The target is a SPOR domain-containing protein from Pseudomonadota, and the binder is an antibody Fv. The site lies mostly on the target's beta strands and adjoining loops.

Target sequence: MQLGVRNSAGDAQAAFRDMQRKYSQLAGKPELIRQAEVNGKTIYRVRVGPLAKAEATSLCSELQGAGGQCFVAKN

Starting Fv: VH: QVELVQSGAEVKKPGESLKISCKGSGYTFTDSFIGWVRQAPGKGLEWMGIINPKKSKTRYSPSFQGQVTISADKSISTAYLQWSSLKASDTAMYYCARDDNKGPLITFDYWGQGTLVTVSS VL: DIALTQPASVSGSPGQSITISCTGTSSDGDDISYVSWYQQHPGKAPKLMIYENNKRPSGVSNRFSGSKSGNTASLTISGLQAEDEADYYCSSDDEDRSVYVFGGGTKLTVL

Backbone model:
Amino acid sequence: MQLGVRNSAGDAQAAFRDMQRKYSQLAGKPELIRQAEVNGKTIYRVRVGPLAKAEATSLCSELQGAGGQCFVAKN
Amino acid sequence: QVELVQSGAEVKKPGESLKISCKGSGYTFTDSFIGWVRQAPGKGLEWMGIINPKKSKTRYSPSFQGQVTISADKSISTAYLQWSSLKASDTAMYYCARDDNKGPLITFDYWGQGTLVTVSS
Amino acid sequence: DIALTQPASVSGSPGQSITISCTGTSSDGDDISYVSWYQQHPGKAPKLMIYENNKRPSGVSNRFSGSKSGNTASLTISGLQAEDEADYYCSSDDEDRSVYVFGGGTKLTVL
Repeated sequence: MQLGVRNSAGDAQAAFRDMQRKYSQLAGKPELIRQAEVNGKTIYRVRVGPLAKAEATSLCSELQGAGGQCFVAKN
Repeated sequence: QVELVQSGAEVKKPGESLKISCKGSGYTFTDSFIGWVRQAPGKGLEWMGIINPKKSKTRYSPSFQGQVTISADKSISTAYLQWSSLKASDTAMYYCARDDNKGPLITFDYWGQGTLVTVSS
Repeated sequence: DIALTQPASVSGSPGQSITISCTGTSSDGDDISYVSWYQQHPGKAPKLMIYENNKRPSGVSNRFSGSKSGNTASLTISGLQAEDEADYYCSSDDEDRSVYVFGGGTKLTVL
């Protein structure tokens, strides 16, 4: 489950921690930060996982209901 | 004030070459990316590709790879879109657009006025 | 591959709220990434209205708001005005293919 995208690993880690503090649904969930190249930019995907697709979908729905942003993507 | 000024309208015949320009001002040109977007008459927007002028690194849409060349001259804050051999199907409005490179993904915050390219026999 | 589907047209009366949808489909079954919205008046260049699903650039009216739920993004225009009559495009990065994708566009008519 992807929470966001950032320009640096440090910002991505901070974003994950901030989301965990804000949303109790993320407490104890594993951090999964992934570097990628997209359209000539180095980005850092802020993800929670690995999770089963059904678990990721349910968690994302709960997070969106609490006002958070997320989406479900394959690893 | 950020501004993108494009070269003027072009009327061409099939088989001719063309290079159109996009000059950026009011910001540090090499801190941002320039994308090119096509809009055929009465049609929607199509992303053609994007260039990082600082590194001279270009990414093309698969639909336009090998069809056009995107380049930049950072010494004059100018990006270019170029065809070696125009086709009638290249008739469209062509926009340049700036991505300020502050976000991790493409966000075109300022656009040029467009360059109308007409290719006809 | 990501494709973005928008209704061809929507309409509303002055002062009303309207919503334009943008639904993504992916061959991999993944949800779409961040969505941006662009406004284009006839004969004019597009203008960025919303980025990162719900953020407004400086100088864009707070009458424009964005949201995303699953694979559907929405642009909402409240207090509809005649000047809002334009074409609206959603867009997203296809992160896996490293391409930028536009939706087909929606013509907004203000009655």

Numbering is sequential along each chain. The structures are models, and all effects on binding are computed estimates that have not been tested experimentally.

In the starting model, CDR-H3 lay against target Val5 to Asn7, Lys41 and Ile43. CDR-L3 met the target segment from Glu37 to Asn39, while CDR-L1 ran along target Phe71 to Lys74. Each trial changed the current lead, initially this starting Fv.

The first trial, light-chain S98N, scored below the starting design. Ser98 in CDR-L3 had hydrogen-bonded to the backbone of target Glu37 and Asn39. The variant could not be placed reliably, but a longer amide may be unable to reproduce bonds made by a short hydroxyl so close to the target.

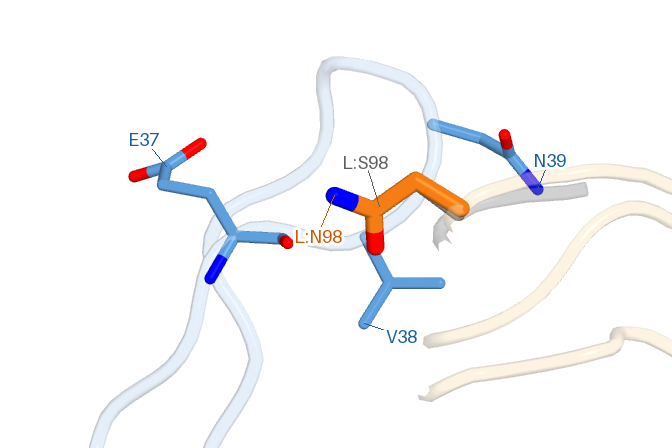
Light-chain S98N, with the old side chain in gray, the new one in orange, and target Glu37, Val38 and Asn39 in blue. Each close-up shows one of several predicted models, with close polar atoms joined by dashes; a bond that most other predictions lack is treated as absent in the text.

With light-chain S33V, computed binding went down. Ser33 in CDR-L1 had only grazed target Phe71, and the valine variant had no trustworthy pose. So marginal a contact does not explain the loss.

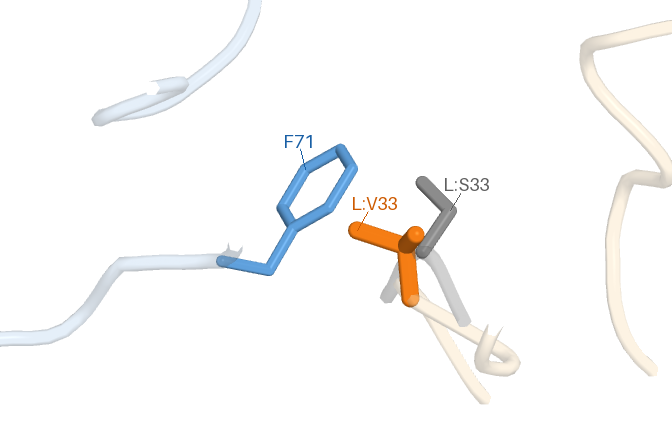
Light-chain S33V beside target Phe71.

Light-chain D30G left computed binding about level and was not kept. Asp30 in CDR-L1 had rested against target Ala73 and Lys74 and hydrogen-bonded to the latter's backbone. Glycine made no lasting contact, but light-chain Tyr34 gained packing against target Phe71, which may have compensated.

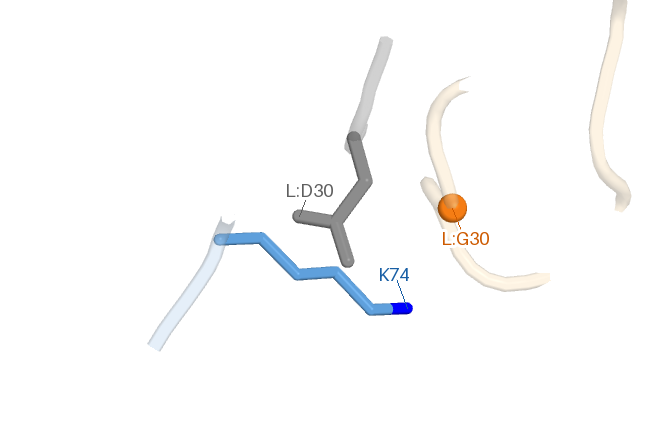
Light-chain D30G near target Lys74, with the old binder superimposed on the new pose.

Light-chain D93E was predicted to boost binding and became the current lead. Both acids at this CDR-L3 position hydrogen-bonded to target Asn39. Elsewhere, light-chain Tyr34 gained packing against target Phe71, and light-chain Ser98 against target Asn39. The extra methylene may have preserved the polar contact while letting the loops settle more closely.

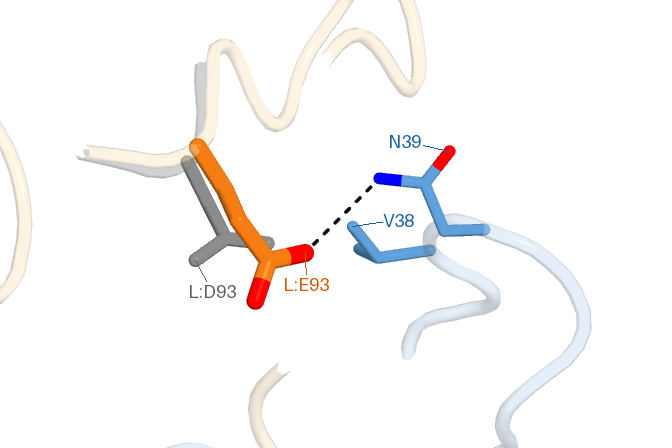
Light-chain D93E with target Val38 and Asn39.

Heavy-chain L105I scored far below the current lead. Leu105 in CDR-H3 had touched target Val5, and its backbone had hydrogen-bonded to target Lys41. No dependable pose emerged for the variant. Isoleucine branches closer to the backbone than leucine, so it may have disturbed the loop's shape.

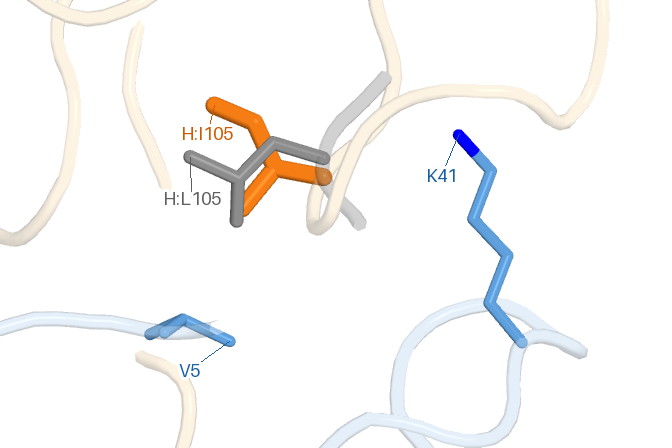
Heavy-chain L105I with target Val5 and Lys41.

Light-chain D31L was predicted to destabilize the complex severely. Asp31 in CDR-L1 had lain against target Phe71 and bonded to the backbone of target Val72 through both its main chain and its side chain. Leucine cannot supply that side-chain hydrogen bond, a plausible cause, although the variant's own geometry was uncertain.

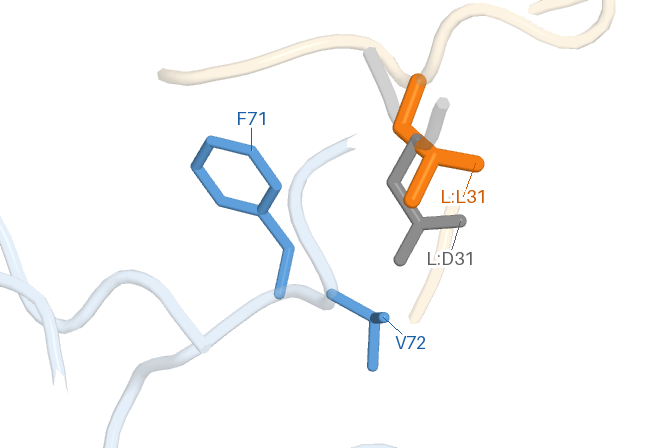
Light-chain D31L with target Phe71 and Val72.

The next trial, light-chain S33N, was expected to hurt binding. Serine's slight brush with target Phe71 again explained little, and the new contacts could not be assigned. Since both a polar and a nonpolar replacement lost ground, small size may be what matters at this point in CDR-L1.

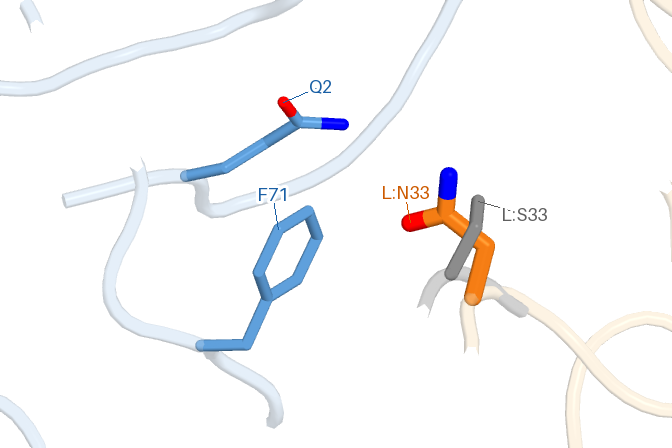
Light-chain S33N with target Gln2 and Phe71.

Computed binding fell with light-chain Y34F. Tyr34 in CDR-L1 had packed against target Gly4, Val5 and Phe71 and hydrogen-bonded to the Gly4 backbone. Phenylalanine keeps the ring but lacks the hydroxyl, which suggests that this bond mattered, though there was no reliable variant model to confirm it.

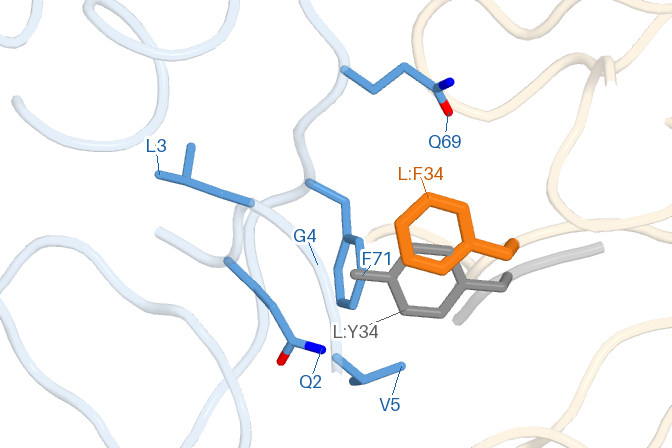
Light-chain Y34F among target Gln2 to Val5, Gln69 and Phe71.

Light-chain S98F was predicted to diminish binding. In the current lead, Ser98 sat against target Asn39 and hydrogen-bonded to its backbone. The variant's placement was unresolved, but a phenyl ring cannot replace that bond and may have been too bulky for the space.

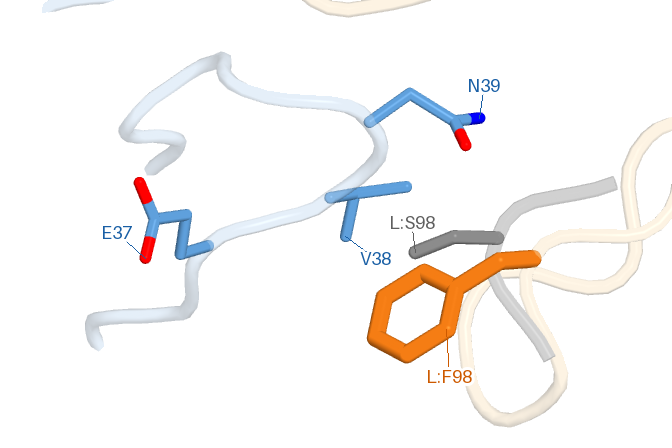
Light-chain S98F with target Glu37, Val38 and Asn39.

Light-chain S98M also scored below the current lead. Methionine only skimmed target Glu37 and Asn39, without serine's hydrogen bond, and light-chain Asp30 lost its contacts with target Ala73 and Lys74. Even a flexible nonpolar side chain seemed a poor substitute for the hydroxyl.

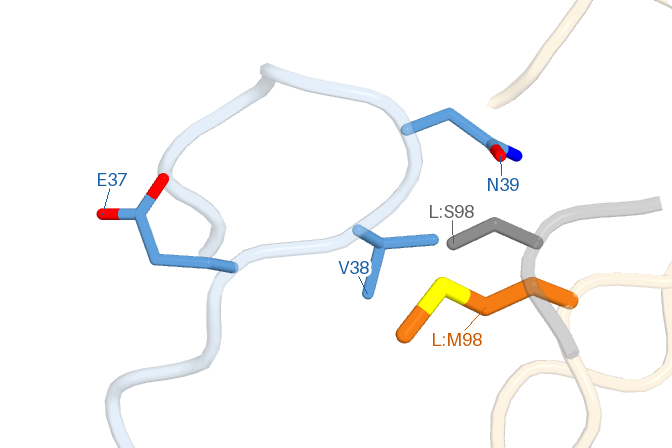
Light-chain S98M beside target Glu37, Val38 and Asn39.

With heavy-chain G103R, computed binding went up, and the substitution joined light-chain D93E in the current lead. Arginine kept the backbone hydrogen bond that glycine had made from CDR-H3 to target Lys41, while heavy-chain Leu105 lost its packing against target Val5. These contacts do not explain the gain, although replacing glycine may have made the loop less flexible.

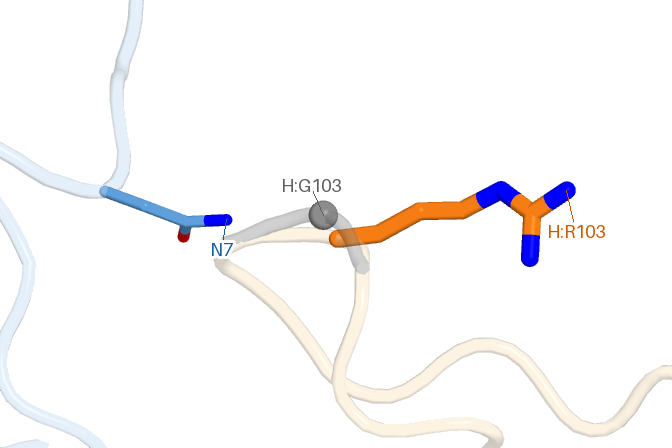
Heavy-chain G103R near target Asn7.

Heavy-chain L105I, tried again in this background, was predicted to diminish binding, though less steeply than before. Isoleucine reached target Val5 but lacked leucine's backbone bond to target Lys41, and light-chain Glu93 lost its bond to target Asn39. This again fits the idea that beta branching suits this part of CDR-H3 poorly.

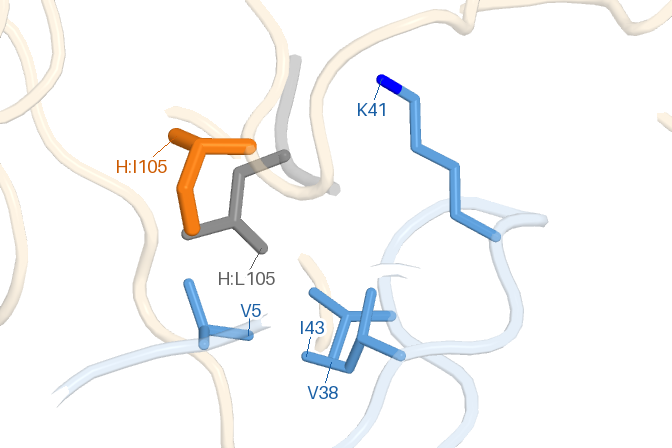
Heavy-chain L105I with target Val5, Val38, Lys41 and Ile43.

Light-chain Y100D was predicted to stabilize the complex and was carried forward. Tyr100 in CDR-L3 had made no persistent target contact, whereas aspartate nestled against target Asn39 and hydrogen-bonded to it through backbone and side chain. A short carboxylate is a natural partner for an asparagine amide.

The surrounding interface shifted too. Heavy-chain Ile50 and Leu105 gained packing against target Asn39 and Val5, respectively, and heavy-chain Lys57 formed a salt bridge with target Glu37. Hydrogen bonds were lost between heavy-chain Leu105 and target Lys41, light-chain Asn53 and target Gln69, and light-chain Glu93 and target Asn39. The new contacts apparently outweighed those losses.

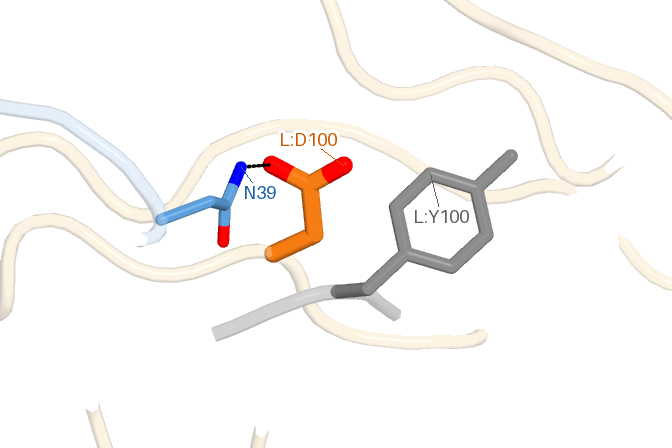
Light-chain Y100D with target Asn39.

A repeat of light-chain S98N scored about level with the current lead and was not adopted. Ser98 now bonded to target Asn39 from backbone to backbone. Asparagine preserved that bond and added packing against target Val38, while light-chain Gly29 lost its backbone bond to target Lys53. The position had probably become more tolerant because its contact no longer relied on the hydroxyl.

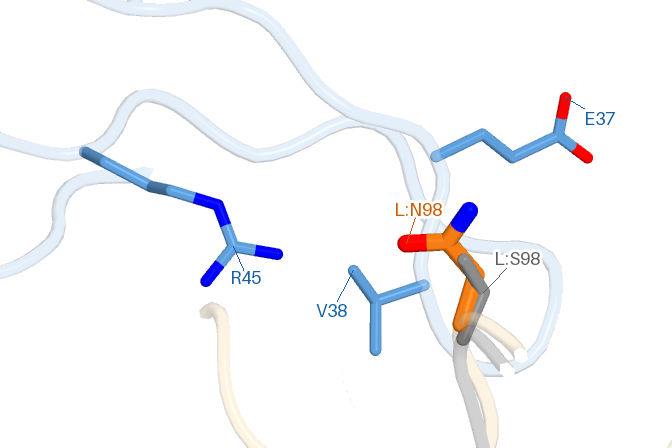
Light-chain S98N with target Glu37, Val38 and Arg45.

Light-chain D30G, also retried, was expected neither to help nor to hurt, and aspartate stayed. Asp30 now formed a salt bridge with target Lys53 and touched target Ala73, whereas glycine only brushed target Val72. That ion pair seemed to contribute little overall, as often happens when water competes for the charges.

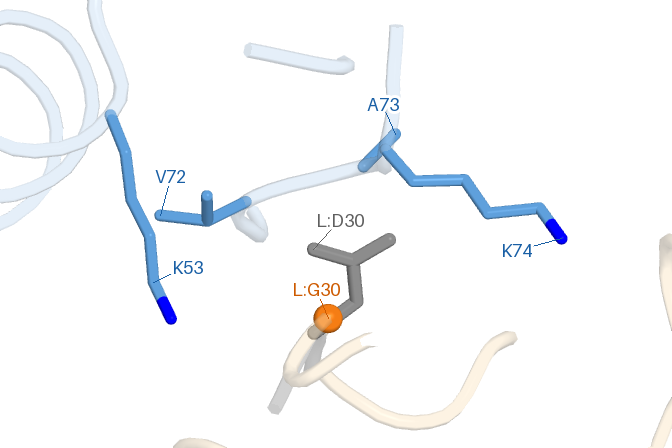
Light-chain D30G with target Lys53, Val72, Ala73 and Lys74.

Computed binding hardly moved with light-chain D28W, which was not kept. Asp28 in CDR-L1 had packed against target Lys74 and formed a salt bridge with it. Tryptophan instead lay across target Ala73 and Lys74, so broader packing may have offset the lost charge pairing.

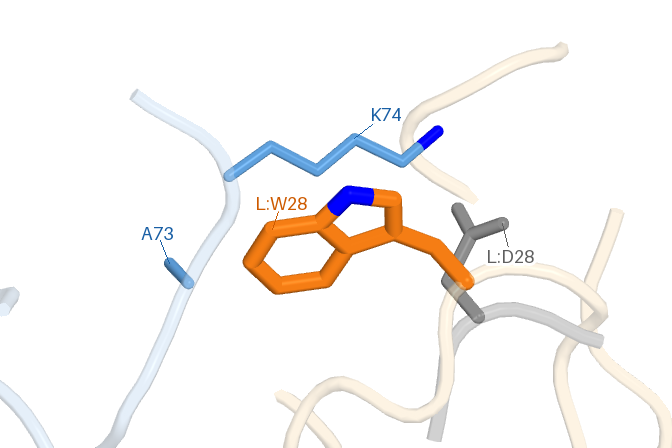
Light-chain D28W with target Ala73 and Lys74.

Heavy-chain K57R scored about the same as the current lead, which was retained. Lysine and arginine at this CDR-H2 position each formed a salt bridge with target Glu37, suggesting that either positive group could serve.

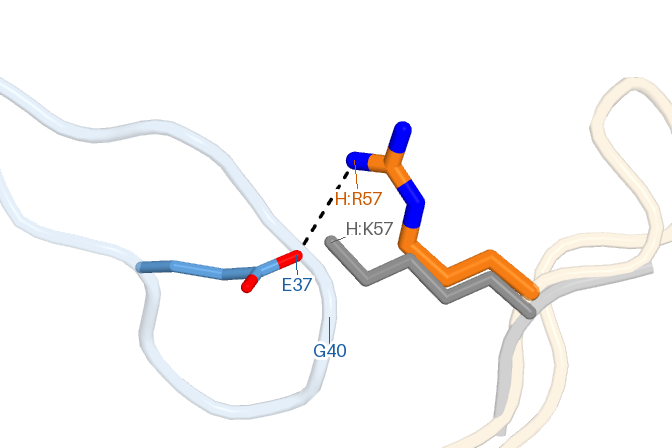
Heavy-chain K57R with target Glu37 and Gly40.

Heavy-chain P104Y sent computed binding sharply down. Pro104 in CDR-H3 had fitted against target Val5, Arg6, Asn7 and Ile43, of which tyrosine kept only Val5 and Arg6. Heavy-chain Lys102 also lost its backbone bond to target Asn7, and heavy-chain Leu105 its contact with target Val5. Proline's compact, rigid ring probably both suited this surface and held its neighbors in place.

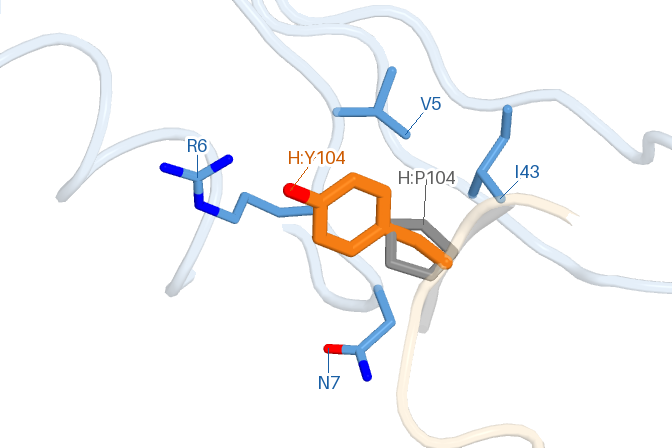
Heavy-chain P104Y with target Val5, Arg6, Asn7 and Ile43.

The best design overall combined light-chain D93E/Y100D with heavy-chain G103R. Its predicted binding was far above that of the starting Fv, with moderate confidence in the modeled interface.

Final Fv: VH: QVELVQSGAEVKKPGESLKISCKGSGYTFTDSFIGWVRQAPGKGLEWMGIINPKKSKTRYSPSFQGQVTISADKSISTAYLQWSSLKASDTAMYYCARDDNKRPLITFDYWGQGTLVTVSS VL: DIALTQPASVSGSPGQSITISCTGTSSDGDDISYVSWYQQHPGKAPKLMIYENNKRPSGVSNRFSGSKSGNTASLTISGLQAEDEADYYCSSEDEDRSVDVFGGGTKLTVL

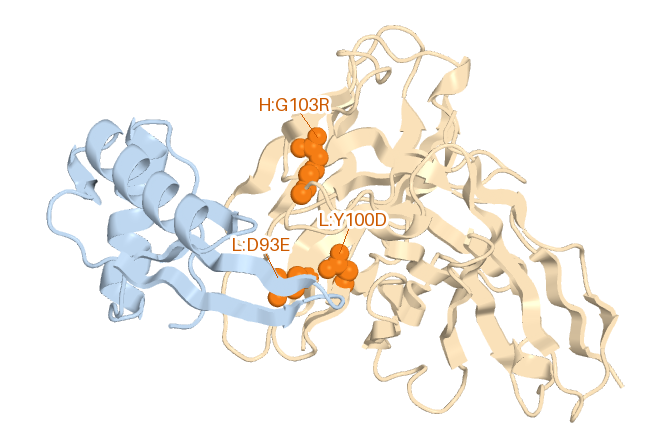
The whole final complex, with the target in pale blue, the binder in pale orange and side chains that differ from the start as orange spheres.

Against this target, the predictions favor a binder that surrounds target Asn39, with light-chain Asp100 as a short polar partner, the backbone of light-chain Ser98 alongside, and heavy-chain Trp47, Ile50, Arg59 and Ile106 packed around it. They also favor glutamate over aspartate at light-chain position 93, which in the final model touched target Val38 and formed a salt bridge with target Arg45. In heavy-chain CDR-H3, the preferred run is Arg103, Pro104 and Leu105, facing target Lys41 and the surface around Val5. In light-chain CDR-L1, the preference is for side chains that hydrogen-bond to the target backbone: Asp31 for target Val72, and Tyr34, with its hydroxyl, for target Gly4.

The models leave some freedom at light-chain positions 28 and 30, and accept lysine or arginine at heavy-chain position 57. They argue against removing the polar groups of light-chain Asp31 and Tyr34, enlarging light-chain Ser33, or putting a large nonpolar residue at light-chain position 98, at least while its hydroxyl is engaged. On the heavy chain, they disfavor a bulky aromatic in place of Pro104 and even the seemingly conservative isoleucine in place of Leu105.